Designing a nanobody against a DUF2922 domain-containing protein

The target is a DUF2922 domain-containing protein from Loigolactobacillus, and the binder is a nanobody; both chains are numbered sequentially from their first residue.

Target sequence: MVKTLTLRLHSGEQLILEQVHNVQVITDDAVINTTARNFFNIGAAEQYIITSSCGHTKLHRNDIASVVVN

Starting nanobody: QVQLQESGGGLVQAGGSLRLSCAASGRTSSIYTVGWFRQAPGKEREFVAAINWNGGSTYDADSVKGRFAISRDNAKNTVYLQMNSLKPEDTAVYYCAASRYYTTGIYEDDYDYWGQGTQVTVSS

In silico complex, binder last:
Amino acid sequence: MVKTLTLRLHSGEQLILEQVHNVQVITDDAVINTTARNFFNIGAAEQYIITSSCGHTKLHRNDIASVVVN
Amino acid sequence: QVQLQESGGGLVQAGGSLRLSCAASGRTSSIYTVGWFRQAPGKEREFVAAINWNGGSTYDADSVKGRFAISRDNAKNTVYLQMNSLKPEDTAVYYCAASRYYTTGIYEDDYDYWGQGTQVTVSS
């Protein structure tokens, strides 16, 4: 089931990504494919590639202040 | 399969202005973020500014905020860096870079293609 992610960055910027189909979680030693609901719970994450209706968005874990899944 | 060519560098006196250009060629439909980085002698390369290809969102390093402006011309596949109120500290080789991803643009490792650089020298 696809979800909408609302991400607030530490910069103050807000990103709204609709129809999220997949999130690749990039760690030091692995790439994990997961869901909009689960990706932010992966503790070793360094970066994410989020596939949504607007395309592929790459974000660094440390830039994300909060995530809301709808 | 994407080539980037910077131009517009040169020698300018402090307080002056320059406009850098970054022309993209090849498979430019795969490019979603373009950024500028700079490297002064003996220093690590640092982020200057970035622009997202579809929405026009821009990001600026604090050191250039209010003085530099990034923009683009979709018809020419070209990104510009307007540099005003130049200081000797802005002296560096300026690099254009492009990413296959929408990104905030501040991280070098998000960029897949790099130009060869153009020298900007600001005399006091």

The structures and binding effects described here are all computed, not measured, and would need experiments to confirm them.

The first variant carries T103L + D109S, both in CDR3 of the nanobody. In the starting design, the side chain of T103 hydrogen-bonds to the backbone of the target's K58, while D109 makes only slight contact with the same lysine.

The variant scores above the starting design by a clear margin, and both edits carry forward as the current lead. The modelled contacts do not account for this: L103 only grazes K58, and S109 has no lasting contact with the target. Nor can the gain be assigned to one edit, since the two arrive together. D110, a neighbouring acid in the binder, still forms a salt bridge with K58, which may be why the loss of D109 is tolerated.

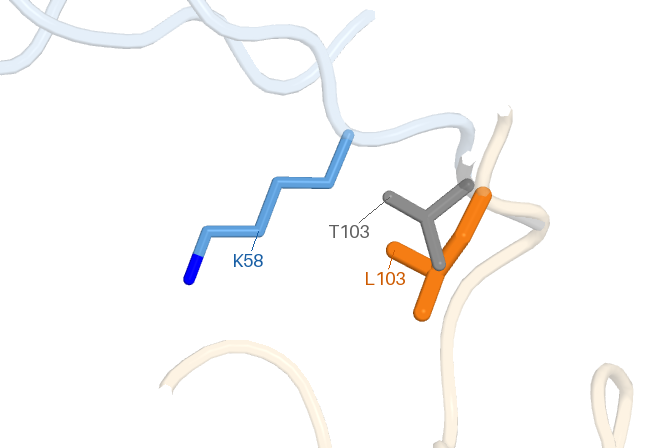
Close-up of T103L beside the target's K58, with the old side chain in gray, the new one in orange and the target residue in blue. Here and below, any dashes link polar atoms that lie close in one sampled model; the text follows the consensus of the predictions, so the two can differ.

The next edit is Y107V, also in CDR3. Y107 lies against the target's H60 and D63 and hydrogen-bonds to D63.

Predicted affinity is far lower, and the current lead stays as it was. The model cannot place V107 with confidence, so its contacts are unknown. Valine has neither the aromatic ring nor the hydroxyl of tyrosine, which probably leaves H60 and D63 poorly satisfied.

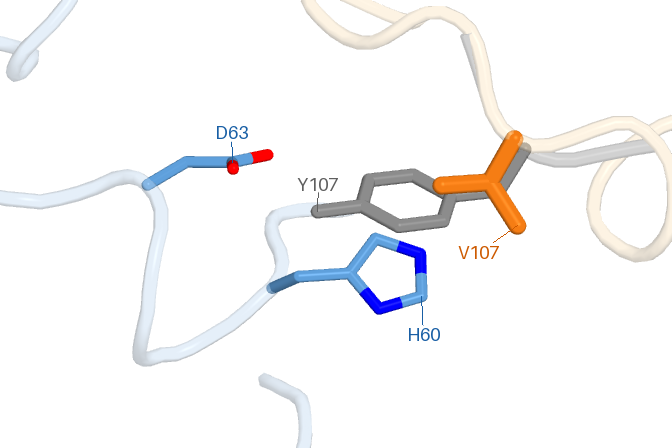
Close-up of Y107V near the target's H60 and D63.

Y102R + T104K changes two more CDR3 positions. Y102 hydrogen-bonds through its backbone to the backbone of the target's H56 and K58, and its side chain rests on T57. T104 sits against the target's L15 and L59.

The pair is predicted to impair binding severely, and neither edit is kept. Neither new side chain has a reliable modelled position. One plausible cause is the charge placed at 102, where an uncharged side chain had rested on T57, but the two edits cannot be separated here.

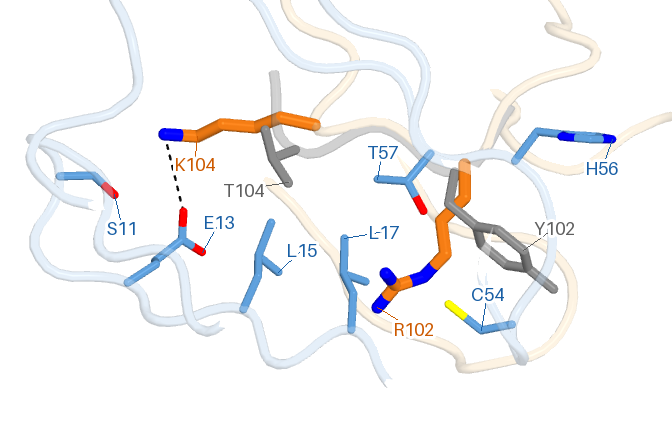
Close-up of Y102R and T104K, with target residues including E13, L15, H56 and T57.

L103Y returns to a position already edited. In the current lead, L103 makes slight contact with the target's K58.

This variant scores far below the current lead, which is unchanged. Y103 has no dependable placement in the model. Tyrosine is much bulkier than leucine and may not be accommodated here, although the contacts cannot confirm that.

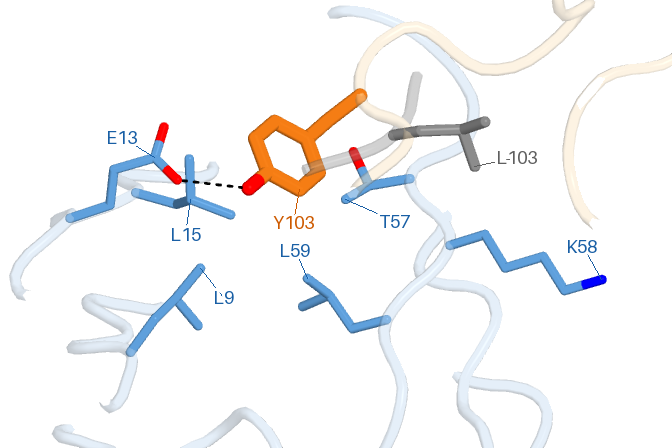
Close-up of L103Y, with target residues including L15, T57, K58 and L59.

Y102I swaps an aromatic side chain for a smaller, branched aliphatic one. As before, Y102 contributes backbone hydrogen bonds to the target's H56 and K58 and side-chain contact with T57.

The edit is predicted to improve binding by a large margin, and I102 becomes part of the current lead. The backbone hydrogen bonds survive, and the isoleucine now rests on the target's C54 as well as T57. The binder's own N54, in CDR2, also comes to lie against the target's C54. A compact hydrophobic side chain probably suits this small patch better than a large polar-tipped ring.

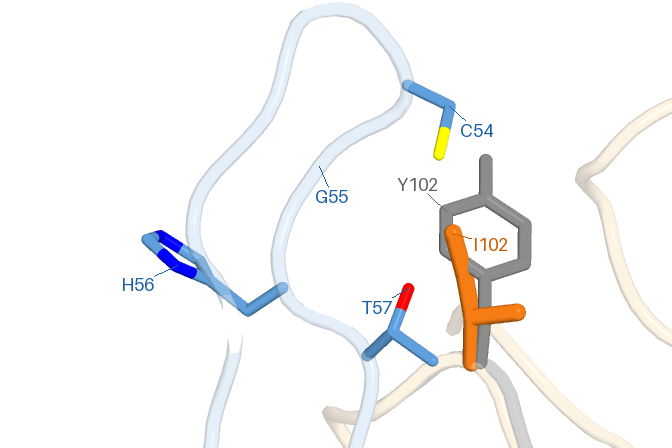
Close-up of Y102I near the target's C54, G55, H56 and T57.

Y59W + T104R joins a CDR2 edit to a CDR3 edit. Y59 packs against the target's E13 and hydrogen-bonds to it; T104 touches L15.

Predicted affinity is essentially level with the current lead, so neither edit is adopted. W59 loses its lasting contact with the target, while R104 forms a salt bridge with E13 and lies along L9, L15 and L59. I102 gains contact with the target's G55, but the binder's N54 leaves C54. The new arginine contacts may simply offset what is lost at 59.

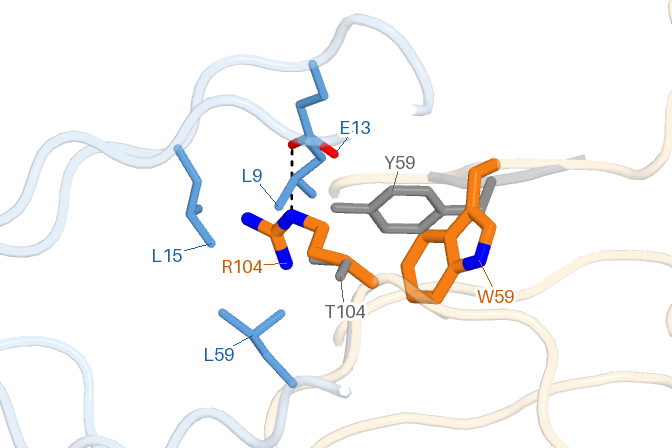
Close-up of Y59W and T104R around the target's L9, E13, L15 and L59.

Y107L tests a larger aliphatic side chain than valine at 107, where tyrosine covers the target's H60 and D63 and hydrogen-bonds to D63.

The variant scores far below the current lead and is set aside. L107 is placed this time and still packs against H60, but all contact with D63 is gone. T104 picks up contacts with L9 and L59 that evidently do not compensate. Leucine cannot form a side-chain hydrogen bond, which fits the loss at D63.

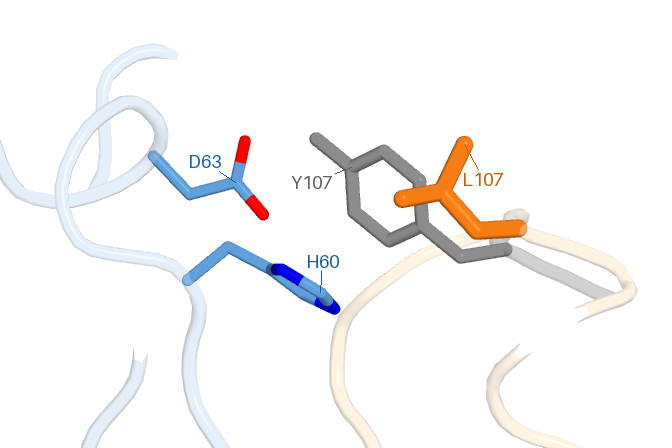
Close-up of Y107L near the target's H60 and D63.

Y32A + Y59W pairs a CDR1 edit with the CDR2 edit seen earlier. Y32 has no lasting contact with the target, whereas Y59 packs on and hydrogen-bonds to E13.

No real change in binding is predicted, and the current lead stands. A32 makes no steady contact, as expected from so small a side chain, and W59 again makes none. I102 reaches G55, while the binder's N54 lets go of the target's C54. The contacts of Y59 with E13 therefore seem to contribute little overall, at least in this pairing.

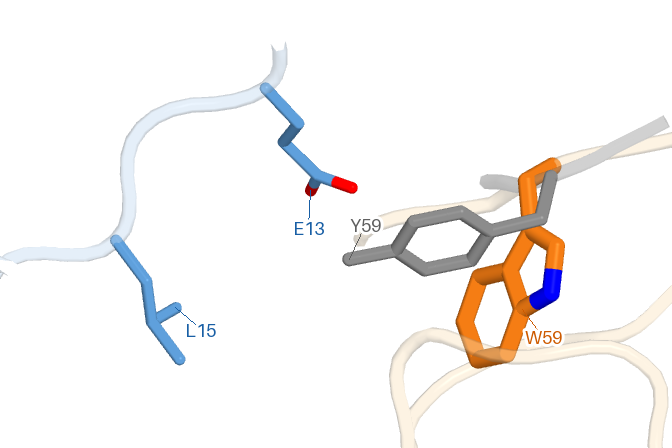
Close-up of Y59W near the target's E13 and L15.

Y107F + D110E makes two conservative-looking edits in CDR3. Y107 has its usual contacts with H60 and D63. D110 forms a salt bridge with the target's K58, hydrogen-bonds to H60 and packs against both.

The pair is expected to hurt binding badly, and the current lead is retained. Neither new side chain is confidently positioned. Phenylalanine keeps the ring but lacks the hydroxyl, and glutamate keeps the charge on a longer side chain; either difference could matter, and this variant cannot say which.

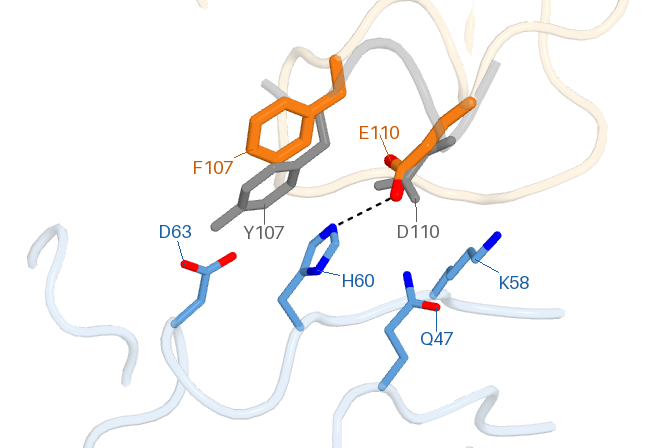
Close-up of Y107F and D110E near the target's Q47, K58, H60 and D63.

I102Y + L103I + Y107R alters three CDR3 positions. I102 rests on the target's C54 and T57 and supplies the backbone hydrogen bonds to H56 and K58; L103 packs on K58; Y107 engages H60 and D63.

Predicted affinity is far lower, so all three edits are dropped. Y102 keeps the backbone bonds and T57 but loses C54, as does the binder's N54. I103 hardly meets K58. R107 still covers H60 and forms a salt bridge with D63, as opposite charges should, yet that does not rescue the combination.

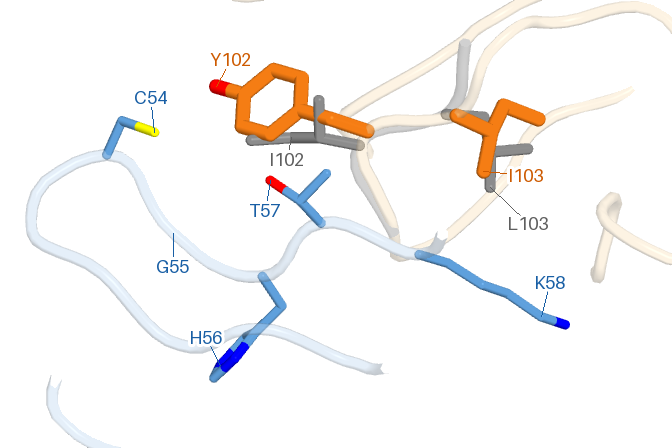
Close-up of I102Y and L103I near the target's C54, G55, H56, T57 and K58.

I102T is a single edit that retains a branched side chain but makes it smaller and more polar. I102 contacts C54 and T57, with its backbone bonded to H56 and K58.

The variant scores below the current lead, though not drastically, and is not kept. T102 preserves the backbone bonds and the contact with T57 but gives up C54. The binder's N54 exchanges its packing on C54 for a side-chain hydrogen bond to that residue's backbone, and T104 gains L9. The likely cost is the hydrophobic surface that isoleucine offered.

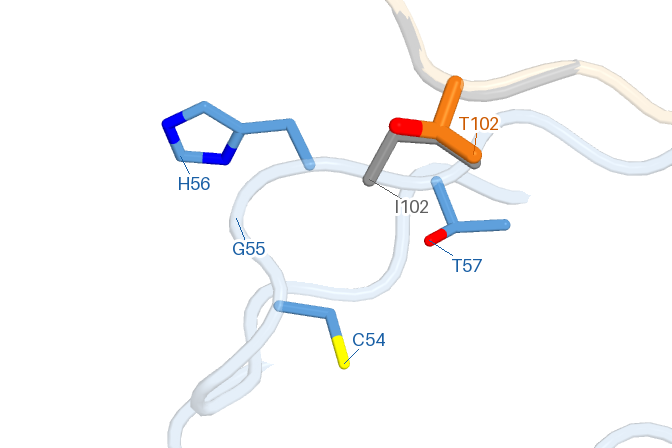
Close-up of I102T near the target's C54, G55, H56 and T57.

I102Y + L103I leaves Y107 untouched. The residues replaced are the isoleucine on C54 and T57 and the leucine on K58.

Binding is again predicted to be far weaker, and the current lead does not change. Y102 holds T57 and the backbone bonds but not C54, I103 has little contact with K58, and the binder's N54 loses C54. These two edits are thus enough for a large loss without any change at 107. Restoring tyrosine at 102 probably explains much of it, since the reverse edit helped on its own; the share due to L103I is unknown.

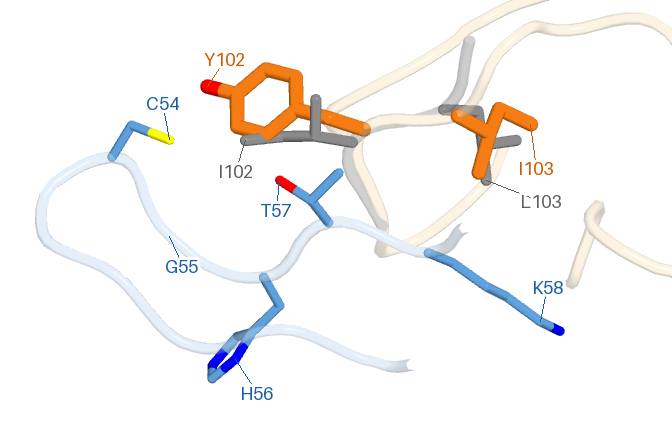
Close-up of I102Y and L103I beside the target's C54, T57 and K58, with G55 and H56 also drawn.

Y59R + Y101K + L103I spreads its edits over CDR2 and CDR3. Y59 contacts E13, Y101 packs across the target's I49, H56 and K58, and L103 lies on K58.

The trio scores far below the current lead and is rejected. The whole binding pose shifts. R59 does form a salt bridge with E13, but K101 retains only H56, and I103 scarcely reaches K58. Replacing an aromatic ring with a positive charge near the target's own lysine is a likely contributor, though the edits were not tested apart.

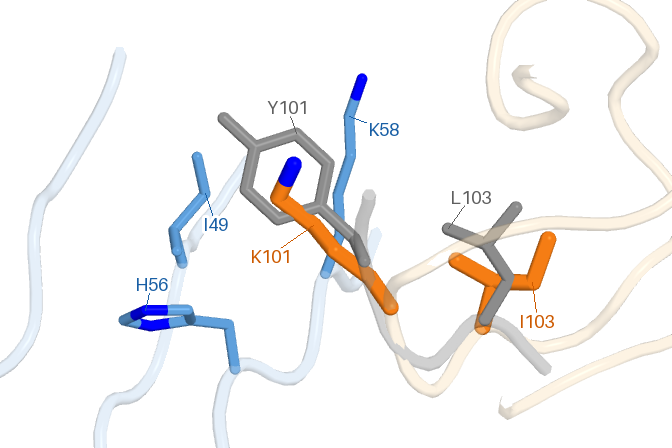
Close-up of Y101K and L103I near the target's I49, H56 and K58.

I102Y + I106R + Y107S also combines three CDR3 edits. I102 and Y107 have the contacts already described, while I106 has no steady contact with the target.

The combination is predicted to impair binding strongly, and none of it is carried forward. All three new side chains lack a trustworthy placement. Serine is far too small to replace the ring of Y107, which may be part of the problem, but the individual effects remain tangled.

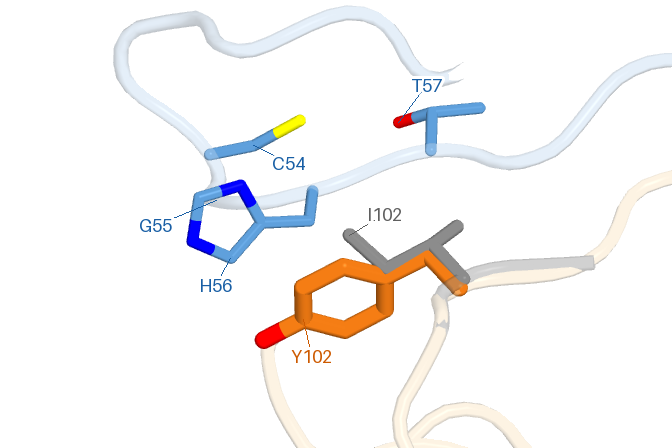
Close-up of I102Y near the target's C54, G55, H56 and T57.

Y107W + D110E tries the largest aromatic side chain at 107, together with the longer acid at 110. The originals engage H60 and D63, and K58 and H60, respectively.

Predicted affinity falls far below that of the current lead, which remains in place. Neither W107 nor E110 can be located reliably. Tryptophan is aromatic but bulkier than tyrosine, so size may count against it; D110E could equally be involved.

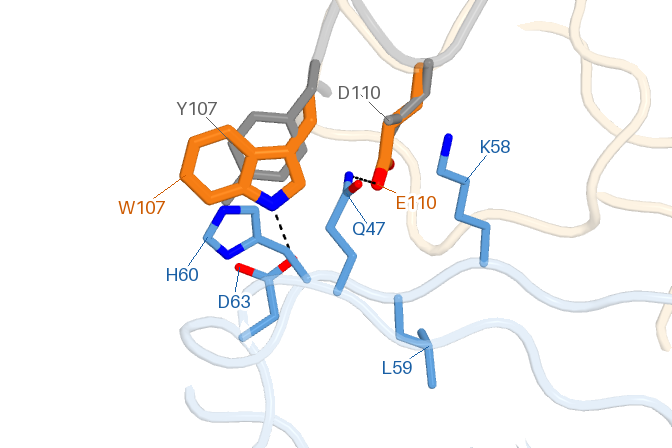
Close-up of Y107W and D110E near the target's K58, L59, H60 and D63, with Q47 also drawn.

Y32A + Y59W + T104R brings together edits already seen in pairs. Y32 has no steady target contact, Y59 packs on and hydrogen-bonds to E13, and T104 touches L15.

This variant scores clearly above the current lead, and all three edits are carried forward. R104 forms a salt bridge with E13 and packs along L9, E13, L15 and L59, while W59 and A32 make no lasting contact. I102 gains G55, and the binder's N54 loses C54. Arginine suits this patch plausibly because its charge complements E13 and its long carbon chain can lie on the leucines. Yet neither Y59W + T104R nor Y32A + Y59W moved the prediction, so the gain belongs to the trio, and the contacts do not show what Y32A adds.

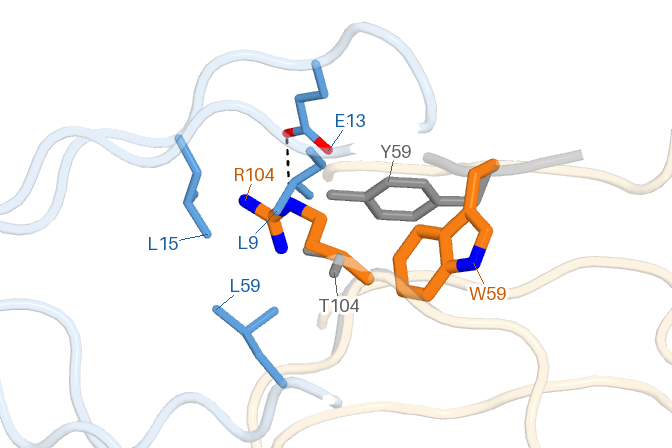
Close-up of Y59W and T104R around the target's L9, E13, L15 and L59.

Y107H places a smaller, more polar ring at 107, where tyrosine packs on H60 and D63 and hydrogen-bonds to D63.

The edit is expected to hurt binding, plainly but less than other changes at this position, and Y107 stays. H107 keeps both the packing on H60 and the hydrogen bond to D63 but loses its packing on D63. The smaller ring probably covers less of the target.

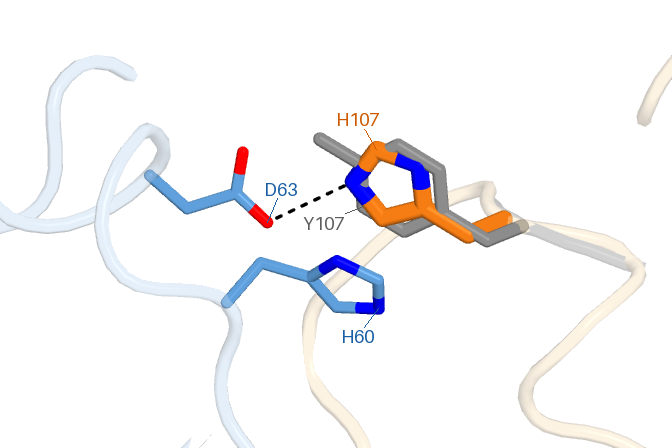
Close-up of Y107H near the target's H60 and D63.

I102M exchanges a branched hydrophobic side chain for a flexible, unbranched one. I102 now packs on C54, G55 and T57, in addition to its backbone hydrogen bonds with H56 and K58.

The variant scores below the current lead, so I102 is retained. M102 keeps the backbone bonds and its contacts with C54 and G55 but drops T57. Hydrophobicity alone therefore seems insufficient; side-chain shape probably matters too.

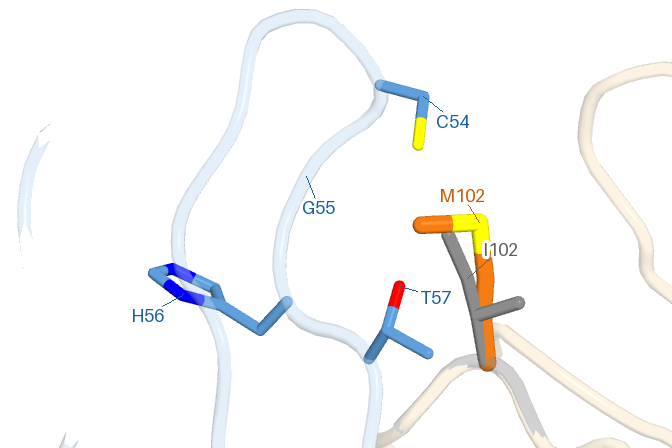
Close-up of I102M near the target's C54, G55, H56 and T57.

I102Q + L103Y + D110Y edits three CDR3 positions together. I102 covers C54, G55 and T57, L103 brushes K58, and D110 holds K58 by a salt bridge and H60 by a hydrogen bond.

Binding is predicted to be far weaker, and the current lead is unchanged. None of the new side chains has a confident position. D110Y removes the negative charge that faces K58, a likely loss, but L103Y was already very harmful alone, so the blame cannot be divided.

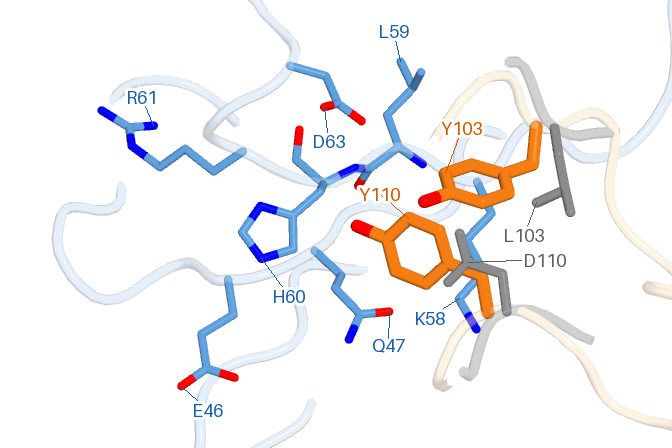
Close-up of L103Y and D110Y, with target residues including K58, L59, H60 and D63.

The best design overall carries Y32A + Y59W + Y102I + T103L + T104R + D109S, and its predicted affinity is far higher than that of the starting nanobody.

Final nanobody: QVQLQESGGGLVQAGGSLRLSCAASGRTSSIATVGWFRQAPGKEREFVAAINWNGGSTWDADSVKGRFAISRDNAKNTVYLQMNSLKPEDTAVYYCAASRYILRGIYESDYDYWGQGTQVTVSS

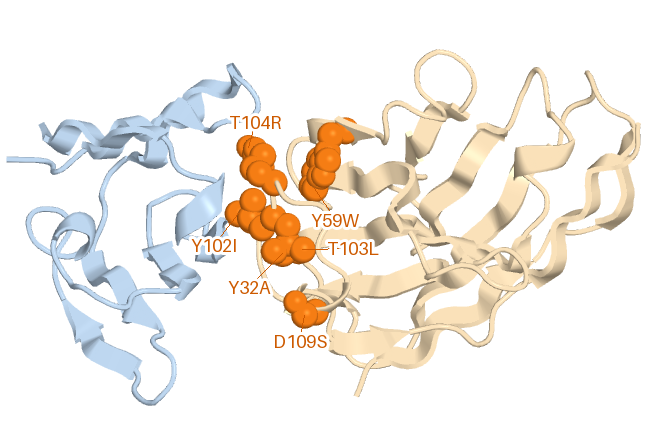
The whole final complex, with the target in pale blue, the nanobody in pale orange and the side chains that differ from the start as orange spheres.

Taken together, the predictions favor a binder that meets this target mainly through CDR3. At 107 they favor tyrosine, which combines a ring over H60 with a hydrogen bond to D63. Valine, leucine and histidine each score lower alone, and phenylalanine, tryptophan, arginine and serine appear only in losing combinations. At 102 they favor isoleucine against C54, G55 and T57: tyrosine, threonine and methionine are all weaker in direct comparisons, while arginine and glutamine fail in company.

At 104, a long, positively charged side chain is favored beside E13 and the surrounding leucines, but arginine's benefit appears only with Y32A and Y59W, and lysine was tried only alongside Y102R. Position 110 appears to want aspartate opposite K58 and H60, and position 101 an aromatic ring over I49, H56 and K58, though replacements at both were tested only within combinations. Leucine is a sound choice at 103, where tyrosine is strongly disfavored and isoleucine remains unresolved. The direct contacts of Y59 with E13 look dispensable once R104 engages that acid. The main things to avoid are small or aliphatic side chains at 107, bulk at 103, and polar or oversized side chains at 102.